Interviewer: The target is a UrcA family protein from Sphingomonas: MILVSLMLALALAPPPSNGTPPAKAAWESCLQTFAQVESLGSKSDVTIAVGALAACSSDRDRYTKSLIREAGASPQTGQTAIERAQKQIAADQRDLTIRLLSFIRRARRT

The starting antibody Fv is: VH: QVQLVQSGAEVKKPGASVKVSCKAFGYTFTRILLHWVRQAPGQGLEWVGWIFPFNGTTNYAQKFQGRVTMTRDTSISTAYMELSRLRSDDTAVYYCARLDTNEYYFDIWGQGTMVTVSS VL: DIQMTQSPSSVSASVGDRVTIACRASESIGTELNWYQQRPGKAPQLLIYAASNLHSGVPSRFSGSGSGTDFTLTINSLQPEDFATYYCQQDWLLSFTFGGGTKLEIK

Backbone model:
């Protein structure tokens, strides 16, 4: 009982705020793994990026749902919190798309 | 057969906005980055940014951040560039251009769209 | 954004001359540099990609060299059609910039 309660309290303690969320990192890992393999072939960088984004849509959707759920769980849940989450999702999509294209280009230079 | 066709010339007053279109023919529109490059009269080439038509992701040159918006409509294979809060030094020919499929150079250019900003 | 410094800004030369145009990047870009020719009233046309590769249909009198930050376009035995403006362009990390251009004029 006490050990379980202590583990829950430790799990709720805020971690250091300097990392990528685990679900976003899983999405990027899927993109990079797909692109690494495809970069060995003859497809163009942009064609590989299209394929990776399609193949990793489950990880994208999982991250998106987690971010919306987190915003909706706020004690001050309102339209503004949901709107901020949606803007973060759009920014994250842009970020990961640019990073994917850059990753493919770097992978082919080596 | 591969071709980029742009909208016609525009004359605008300072403070207005302009939206230039670029329609793609002869290739899969969603699989190639589309760029915008401008050239003021008698001046050099200046990269404005690109759009990835697959998902609408954009990347803008720092100079244009906050004033440029690039969009696309994949159902008609058309990209758009909108430049707001126009000033006289935005007077230029605006080109759309695409990259080669295997290398990062501009292999196909639109015919250019003259945008004149004058009081 | 990576700045590209191109020199000279203009050069005057005669048919048959050899001309060299320089381009310097503000940081290393490997071999990610392209050269374009632009005639008045026309869109630019690719000459050289990846520092040294001739684009299809470009005459062999054009050559490119360099890596890192320093690049050169050389035109051997100038022809009348070579009088135009030349631009370098970097494509490193999906951020694109052009040099200021070099106008090649007939003497």
């Amino acid at each position: 009982m006490i050990l379980v309660s202590l583990m829950l309290a430790l799990a709720l303690a805020p971690p250091p705020s300097n990392g990528t969320p685990p679900a976003k990192a899983a999405w990027e890992s899927c993109l990079q793994t797909f692109a690494q393999v495809e970069s060995l072939g003859s497809k163009s960088d942009v064609t590989i990026a299209v394929g990776a984004l399609a193949a990793c849509s489950s990880d994208r959707d999982r991250y998106t749902k987690s971010l919306i759920r987190e915003a909706g769980a706020s004690p001050q849940t309102g339209q503004t919190a949901i709107e901020r989450a949606q803007k973060q999702i759009a920014a994250d999509q842009r970020d990961l798309t640019i990073r994917l294209l850059s990753f493919i280009r770097r992978a082919r230079r080596t | 057969q591969v071709q980029l066709v742009q909208s016609g010339a525009e004359v605008k007053k300072p403070g207005a906005s302009v939206k230039v279109s670029c329609k793609a023919f002869g290739y899969t529109f969603t699989r190639i980055l589309l760029h915008w490059v401008r050239q003021a009269p008698g001046q050099g080439l200046e990269w404005v940014g690109w759009i990835f038509p697959f998902n609408g992701t954009t990347n803008y040159a720092q100079k244009f951040q906050g004033r440029v918006t690039m969009t696309r409509d994949t159902s008609i294979s058309t990209a758009y560039m909108e430049l707001s809060r126009l000033r006289s030094d935005d007077t230029a020919v605006y080109y759309c251009a695409r990259l080669d499929t295997n290398e990062y150079y501009f292999d196909i250019w639109g015919q250019g769209t003259m945008v004149t900003v004058s009081s | 954004d990576i700045q590209m410094t191109q020199s000279p800004s203009s050069v005057s030369a005669s048919v048959g001359d050899r001309v060299t145009i320089a381009c310097r990047a503000s940081e290393s870009i490997g071999t990610e540099l392209n050269w374009y020719q632009q005639r008045p009233g026309k869109a630019p046309q690719l000459l050289i990609y990846a520092a040294s590769n001739l684009h299809s249909g470009v005459p062999s009198r054009f050559s490119g060299s360099g890596s890192g930050t320093d690049f050169t376009l050389t035109i051997n035995s100038l022809q009348p059609e070579d009088f135009a403006t030349y631009y370098c362009q970097q494509d490193w990390l999906l951020s694109f910039t052009f040099g200021g251009g070099t106008k090649l004029e007939i003497k």

Where do they meet?

Designer: Mainly on two helical stretches of the target, Asp45 to Leu53 and Gln93 to Arg105. Heavy CDR-H2 covers a largely hydrophobic surface, while acidic light-chain residues pair with target Arg105 and Arg109. Numbering is sequential along each chain, and residues without a heavy or light label are the target's. All structures and outcomes here are computed, not measured.

Interviewer: What does light Glu32Met do in CDR-L1?

Designer: The modelled interaction gets far weaker. The glutamate forms salt bridges with Arg105 and Arg109, which neutral methionine cannot do. That probably explains the loss, though the variant has no reliable pose.

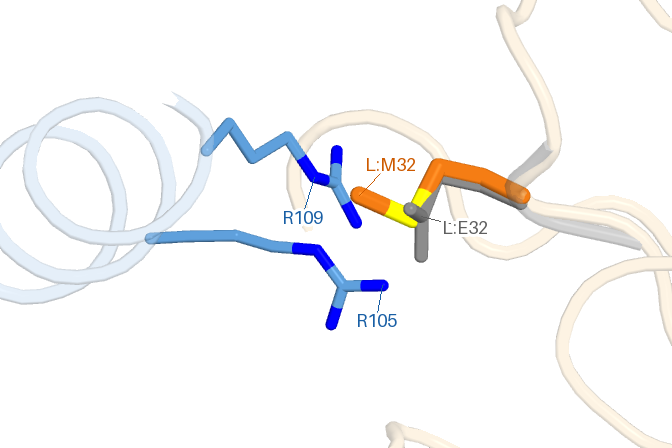
Light Glu32Met overlaid on the earlier pose, with the old side chain gray, the new one orange, and target Arg105 and Arg109 blue. The close-ups each come from a single predicted structure, whose polar contacts are dashed; a bond that most other predictions lack is treated as absent in the text.

Interviewer: And light Trp92Asp, in CDR-L3?

Designer: It outperforms the start in silico and becomes the running best. Tryptophan has no consistent target contact, whereas aspartate grazes Arg105 and may suit the positive charge there. Nearby, light Glu32 gains packing against Arg105, and light Leu93 takes over Leu101 from heavy Trp50 and light Leu94.

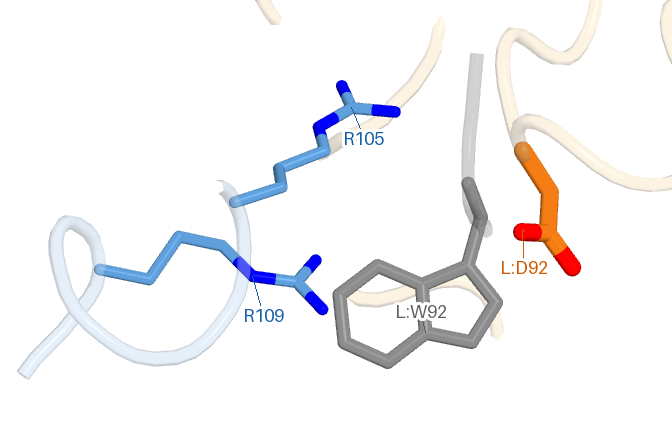
Light Trp92Asp with target Arg105 and Arg109.

Interviewer: How does heavy Tyr104Leu fare in CDR-H3?

Designer: It is predicted to bind more weakly. Tyrosine hydrogen-bonds to Asp45 and lies against both it and Arg105, while leucine holds neither. Heavy Glu103 also ends up near Asp45, where like charges may repel.

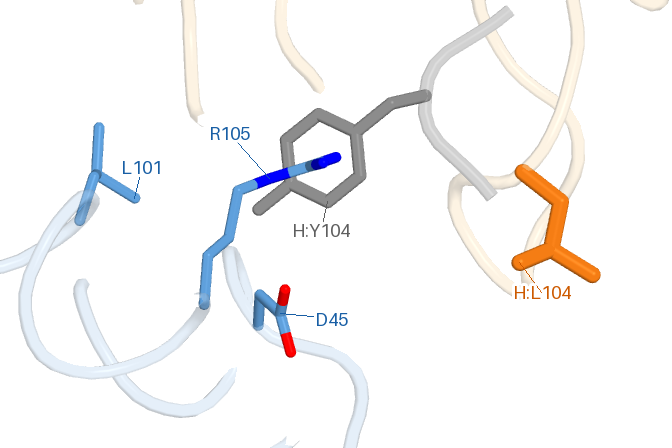
Heavy Tyr104Leu with target Asp45, Leu101 and Arg105.

Interviewer: What about heavy Tyr104Pro?

Designer: This underperforms badly in silico. The tyrosine's contacts disappear with nothing in their place, and proline may also constrain the loop's backbone.

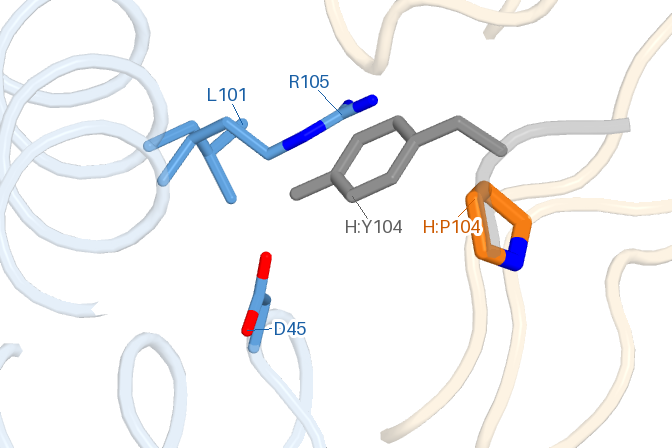
Heavy Tyr104Pro with target Asp45, Leu101 and Arg105.

Interviewer: And heavy Tyr104Phe?

Designer: Predicted binding is far weaker. Phenylalanine keeps the ring but lacks the hydroxyl, suggesting that the hydrogen bond to Asp45 matters, although there is no trustworthy pose to confirm it.

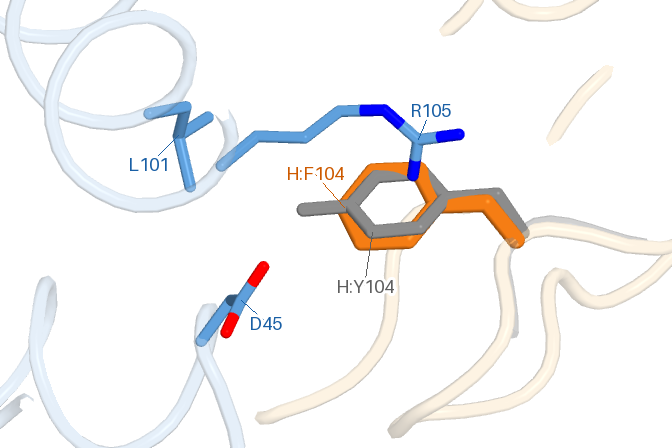
Heavy Tyr104Phe with target Asp45, Leu101 and Arg105.

Interviewer: What happens with heavy Thr57Leu, in CDR-H2?

Designer: The modelled interaction weakens sharply. Threonine rests against Arg94 and Thr97, and leucine may be too bulky so close to that helix. The variant's placement is too uncertain to tell.

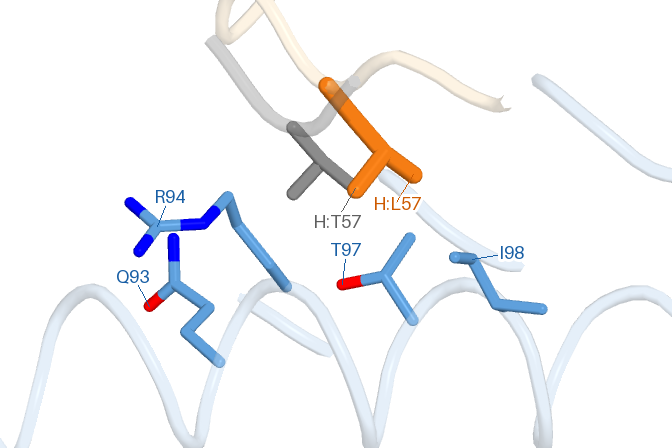
Heavy Thr57Leu with target Gln93, Arg94, Thr97 and Ile98.

Interviewer: And heavy Arg31Phe, in CDR-H1?

Designer: It is predicted to bind more tightly, and joins light Asp92 in the running best. Arginine only brushes Val46, Thr47 and Val50, whereas phenylalanine settles against Thr47 and Val50. A ring plausibly suits this mostly nonpolar patch better than a charge does.

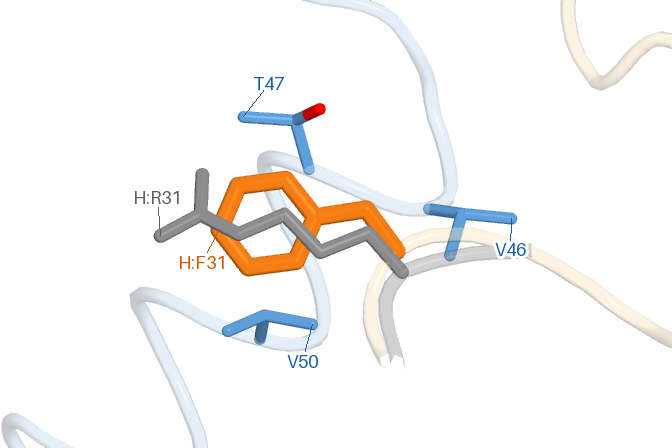
Heavy Arg31Phe with target Val46, Thr47 and Val50.

Interviewer: How does heavy Tyr104Leu do on this background?

Designer: It again underperforms in silico. The tyrosine's hold on Asp45 and Arg105 gives way to a glancing contact with Arg109. Heavy Glu103 again approaches Asp45, and heavy Phe31 loses its packing against Thr47.

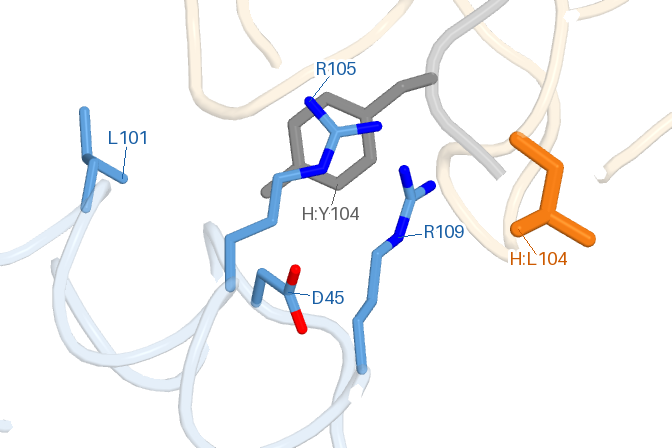
Heavy Tyr104Leu with target Asp45, Leu101, Arg105 and Arg109.

Interviewer: What about heavy Tyr104Asp?

Designer: Much weaker binding is predicted. Aspartate makes a salt bridge with Arg105 but gives up Asp45, which it may repel, and packing elsewhere against Val46, Thr47 and Gln93 is lost. A new salt bridge need not repay what it displaces.

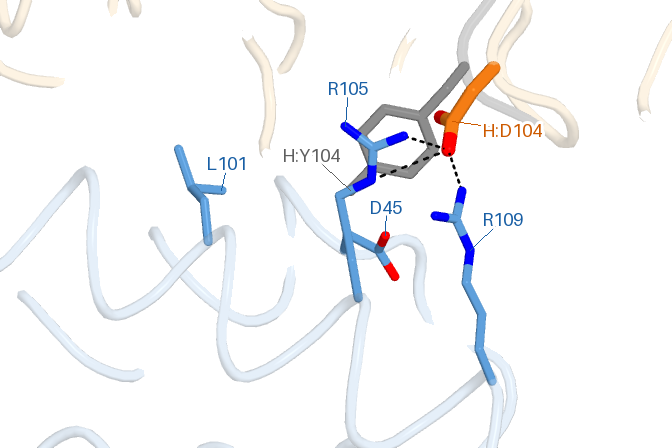
Heavy Tyr104Asp with target Asp45, Leu101, Arg105 and Arg109.

Interviewer: What does heavy Phe52Tyr do in CDR-H2?

Designer: It falls far below the running best in silico. Phenylalanine nestles among Val46, Val50, Leu53 and Thr97, where burying an added hydroxyl could be costly. The variant gives no dependable pose to check that against.

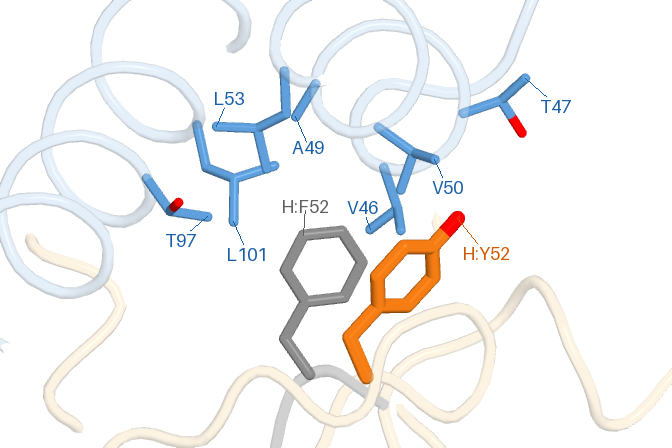
Heavy Phe52Tyr with target Val46, Val50, Leu53, Thr97 and their neighbours.

Interviewer: And light Leu94Glu, in CDR-L3?

Designer: Predicted binding is about the same, so leucine stays. It only skims Ile98 and Ser102, and glutamate likewise skims Ile98. Heavy Asn59 gains packing against Ile98 without evident benefit.

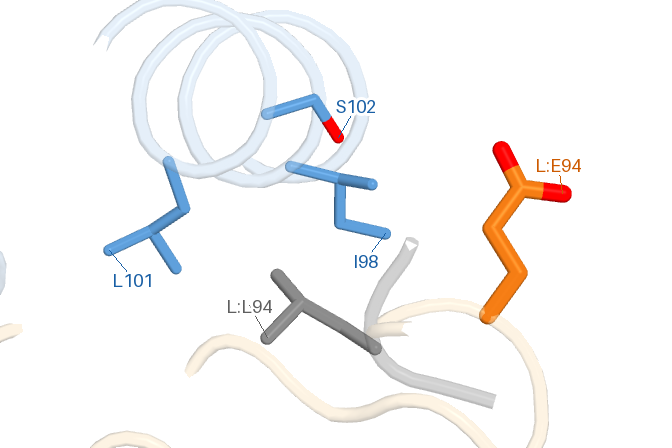
Light Leu94Glu with target Ile98, Leu101 and Ser102.

Interviewer: The next step is heavy Trp50Val, in CDR-H2. What follows?

Designer: A far weaker modelled interaction. Tryptophan reaches Ile98, and valine seems too short to do so. Light Leu94 picks up that contact, but packing against Ser44, Thr47 and Gln93 is lost elsewhere.

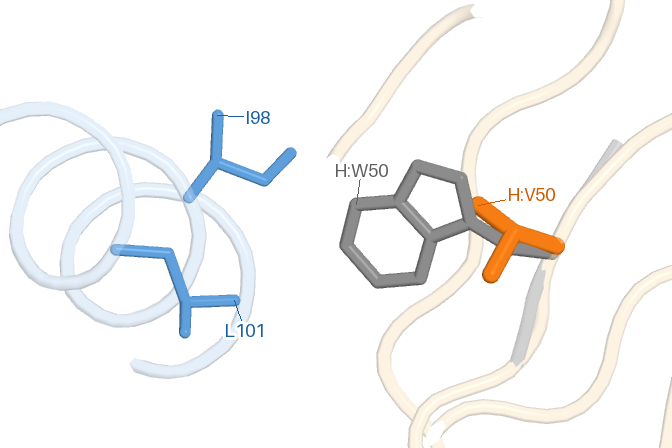
Heavy Trp50Val with target Ile98 and Leu101.

Interviewer: What about light Glu32Gln?

Designer: It is predicted to bind more weakly. Glutamine has a similar shape but no charge, and the salt bridges to Arg105 and Arg109 fade to marginal contacts. Together with the methionine result, this points to the charge as what matters.

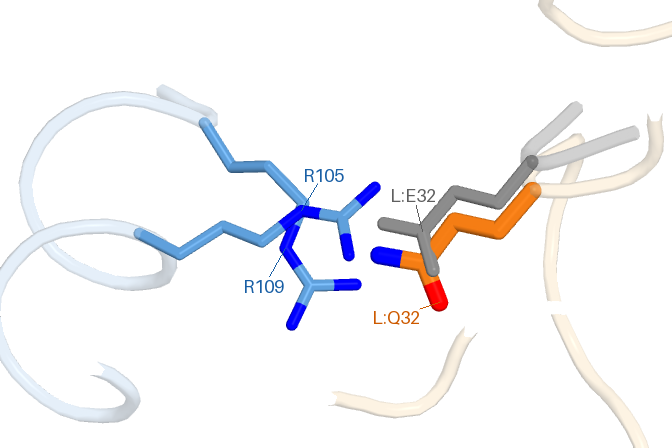
Light Glu32Gln with target Arg105 and Arg109.

Interviewer: And light Leu93Arg, in CDR-L3?

Designer: That change underperforms in silico. Leucine lightly touches Ser102 and Arg105, while arginine finds no lasting partner. Its positive charge may be unwelcome beside the target's own arginines.

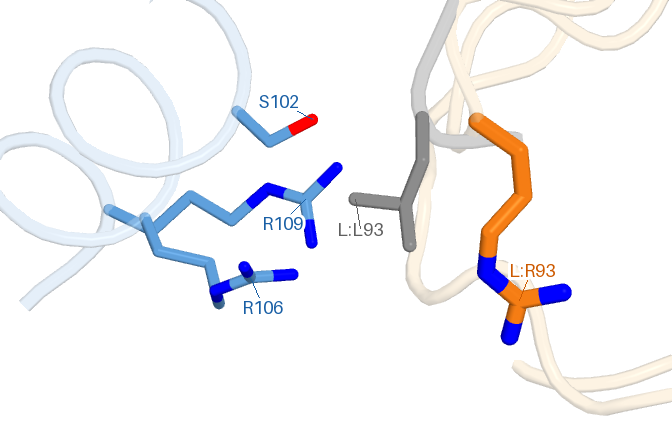
Light Leu93Arg with target Ser102, Arg106 and Arg109.

Interviewer: What does heavy Ile32Ser do in CDR-H1?

Designer: The modelled interaction gets stronger, and the change is carried into the running best. Both side chains only graze Val46, but heavy Thr101 gains a hydrogen bond to the Val46 backbone. The smaller residue may give CDR-H3 room to settle.

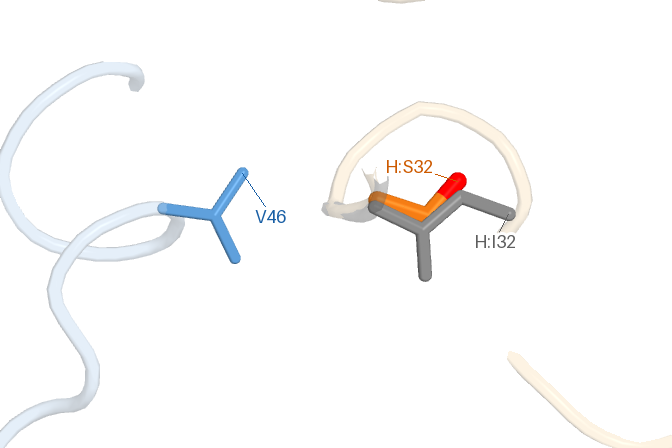
Heavy Ile32Ser with target Val46.

Interviewer: How about light Leu93Phe?

Designer: It is roughly level in silico and is not kept. In the running best, leucine sits against Leu101, while phenylalanine sits against Ser102 instead, apparently an even trade.

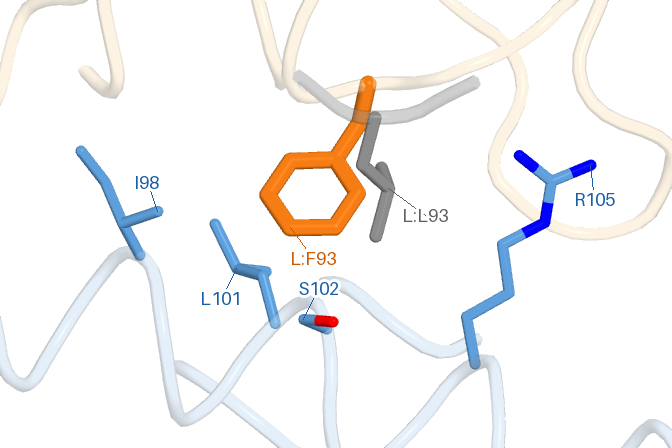
Light Leu93Phe with target Ile98, Leu101, Ser102 and Arg105.

Interviewer: And heavy Ser32Arg?

Designer: Predicted binding weakens. Arginine grazes Val46 as serine does, but heavy Thr101 loses its hydrogen bond and packing there, and heavy Phe52 loses Leu53. This fits the idea that bulk here disturbs neighbouring contacts.

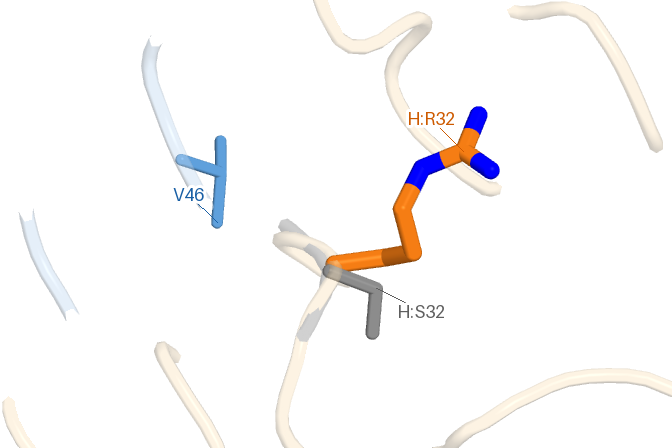
Heavy Ser32Arg with target Val46.

Interviewer: What does heavy Thr57Leu do on the current running best?

Designer: Once more it underperforms by a wide margin in silico. Leucine keeps Arg94 and Thr97 but swaps Ile98 for Gln93. Heavy Asn55 loses its hydrogen bond to Thr97, heavy Trp50 loses Leu101 and heavy Phe52 loses Leu53, suggesting that the larger side chain unseats CDR-H2.

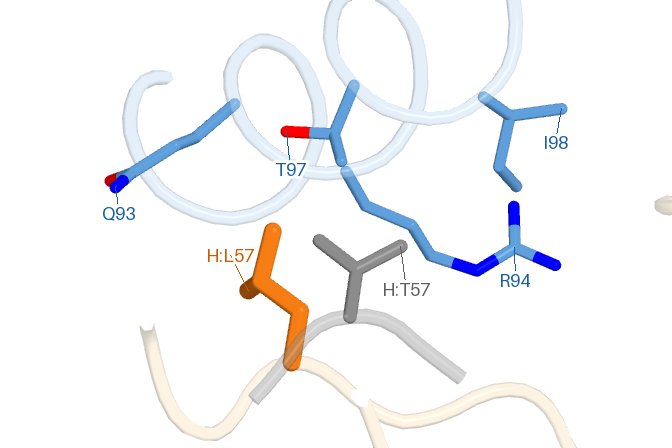
Heavy Thr57Leu with target Gln93, Arg94, Thr97 and Ile98.

Interviewer: Which design ranks highest overall?

Designer: The one combining light Trp92Asp, heavy Arg31Phe and heavy Ile32Ser. It is predicted to bind far more tightly than the start, with a confidently modelled interface. Its sequence is: VH: QVQLVQSGAEVKKPGASVKVSCKAFGYTFTFSLLHWVRQAPGQGLEWVGWIFPFNGTTNYAQKFQGRVTMTRDTSISTAYMELSRLRSDDTAVYYCARLDTNEYYFDIWGQGTMVTVSS VL: DIQMTQSPSSVSASVGDRVTIACRASESIGTELNWYQQRPGKAPQLLIYAASNLHSGVPSRFSGSGSGTDFTLTINSLQPEDFATYYCQQDDLLSFTFGGGTKLEIK

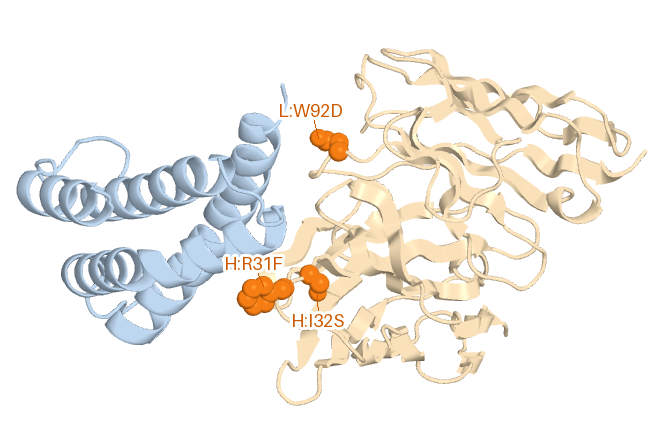
The final complex, with the target pale blue, the binder pale orange and the side chains that differ from the start as orange spheres.

Interviewer: So what does this target want from a binder?

Designer: The predictions favor aromatic side chains over its nonpolar surface: heavy Phe31 against Thr47 and Val50, heavy Phe52 among Val46, Val50 and Leu53, and heavy Trp50 against Ile98 and Leu101. They favor tyrosine at heavy 104, spanning Asp45 and Arg105, and acids at light 32 and 92, near the target's arginines. Compact residues do best at heavy 57 and heavy 32, as threonine and serine respectively. Heavy Phe54, heavy Asn55 and light Asp91 also make contacts, though no step varies them.

They disfavor neutralizing light Glu32, putting a positive charge at light 93, adding a hydroxyl to heavy Phe52, shrinking heavy Trp50, replacing heavy Tyr104, or adding bulk at heavy 57 or heavy 32. Even changes that look conservative, such as adding or removing one hydroxyl, can be very costly to predicted binding here.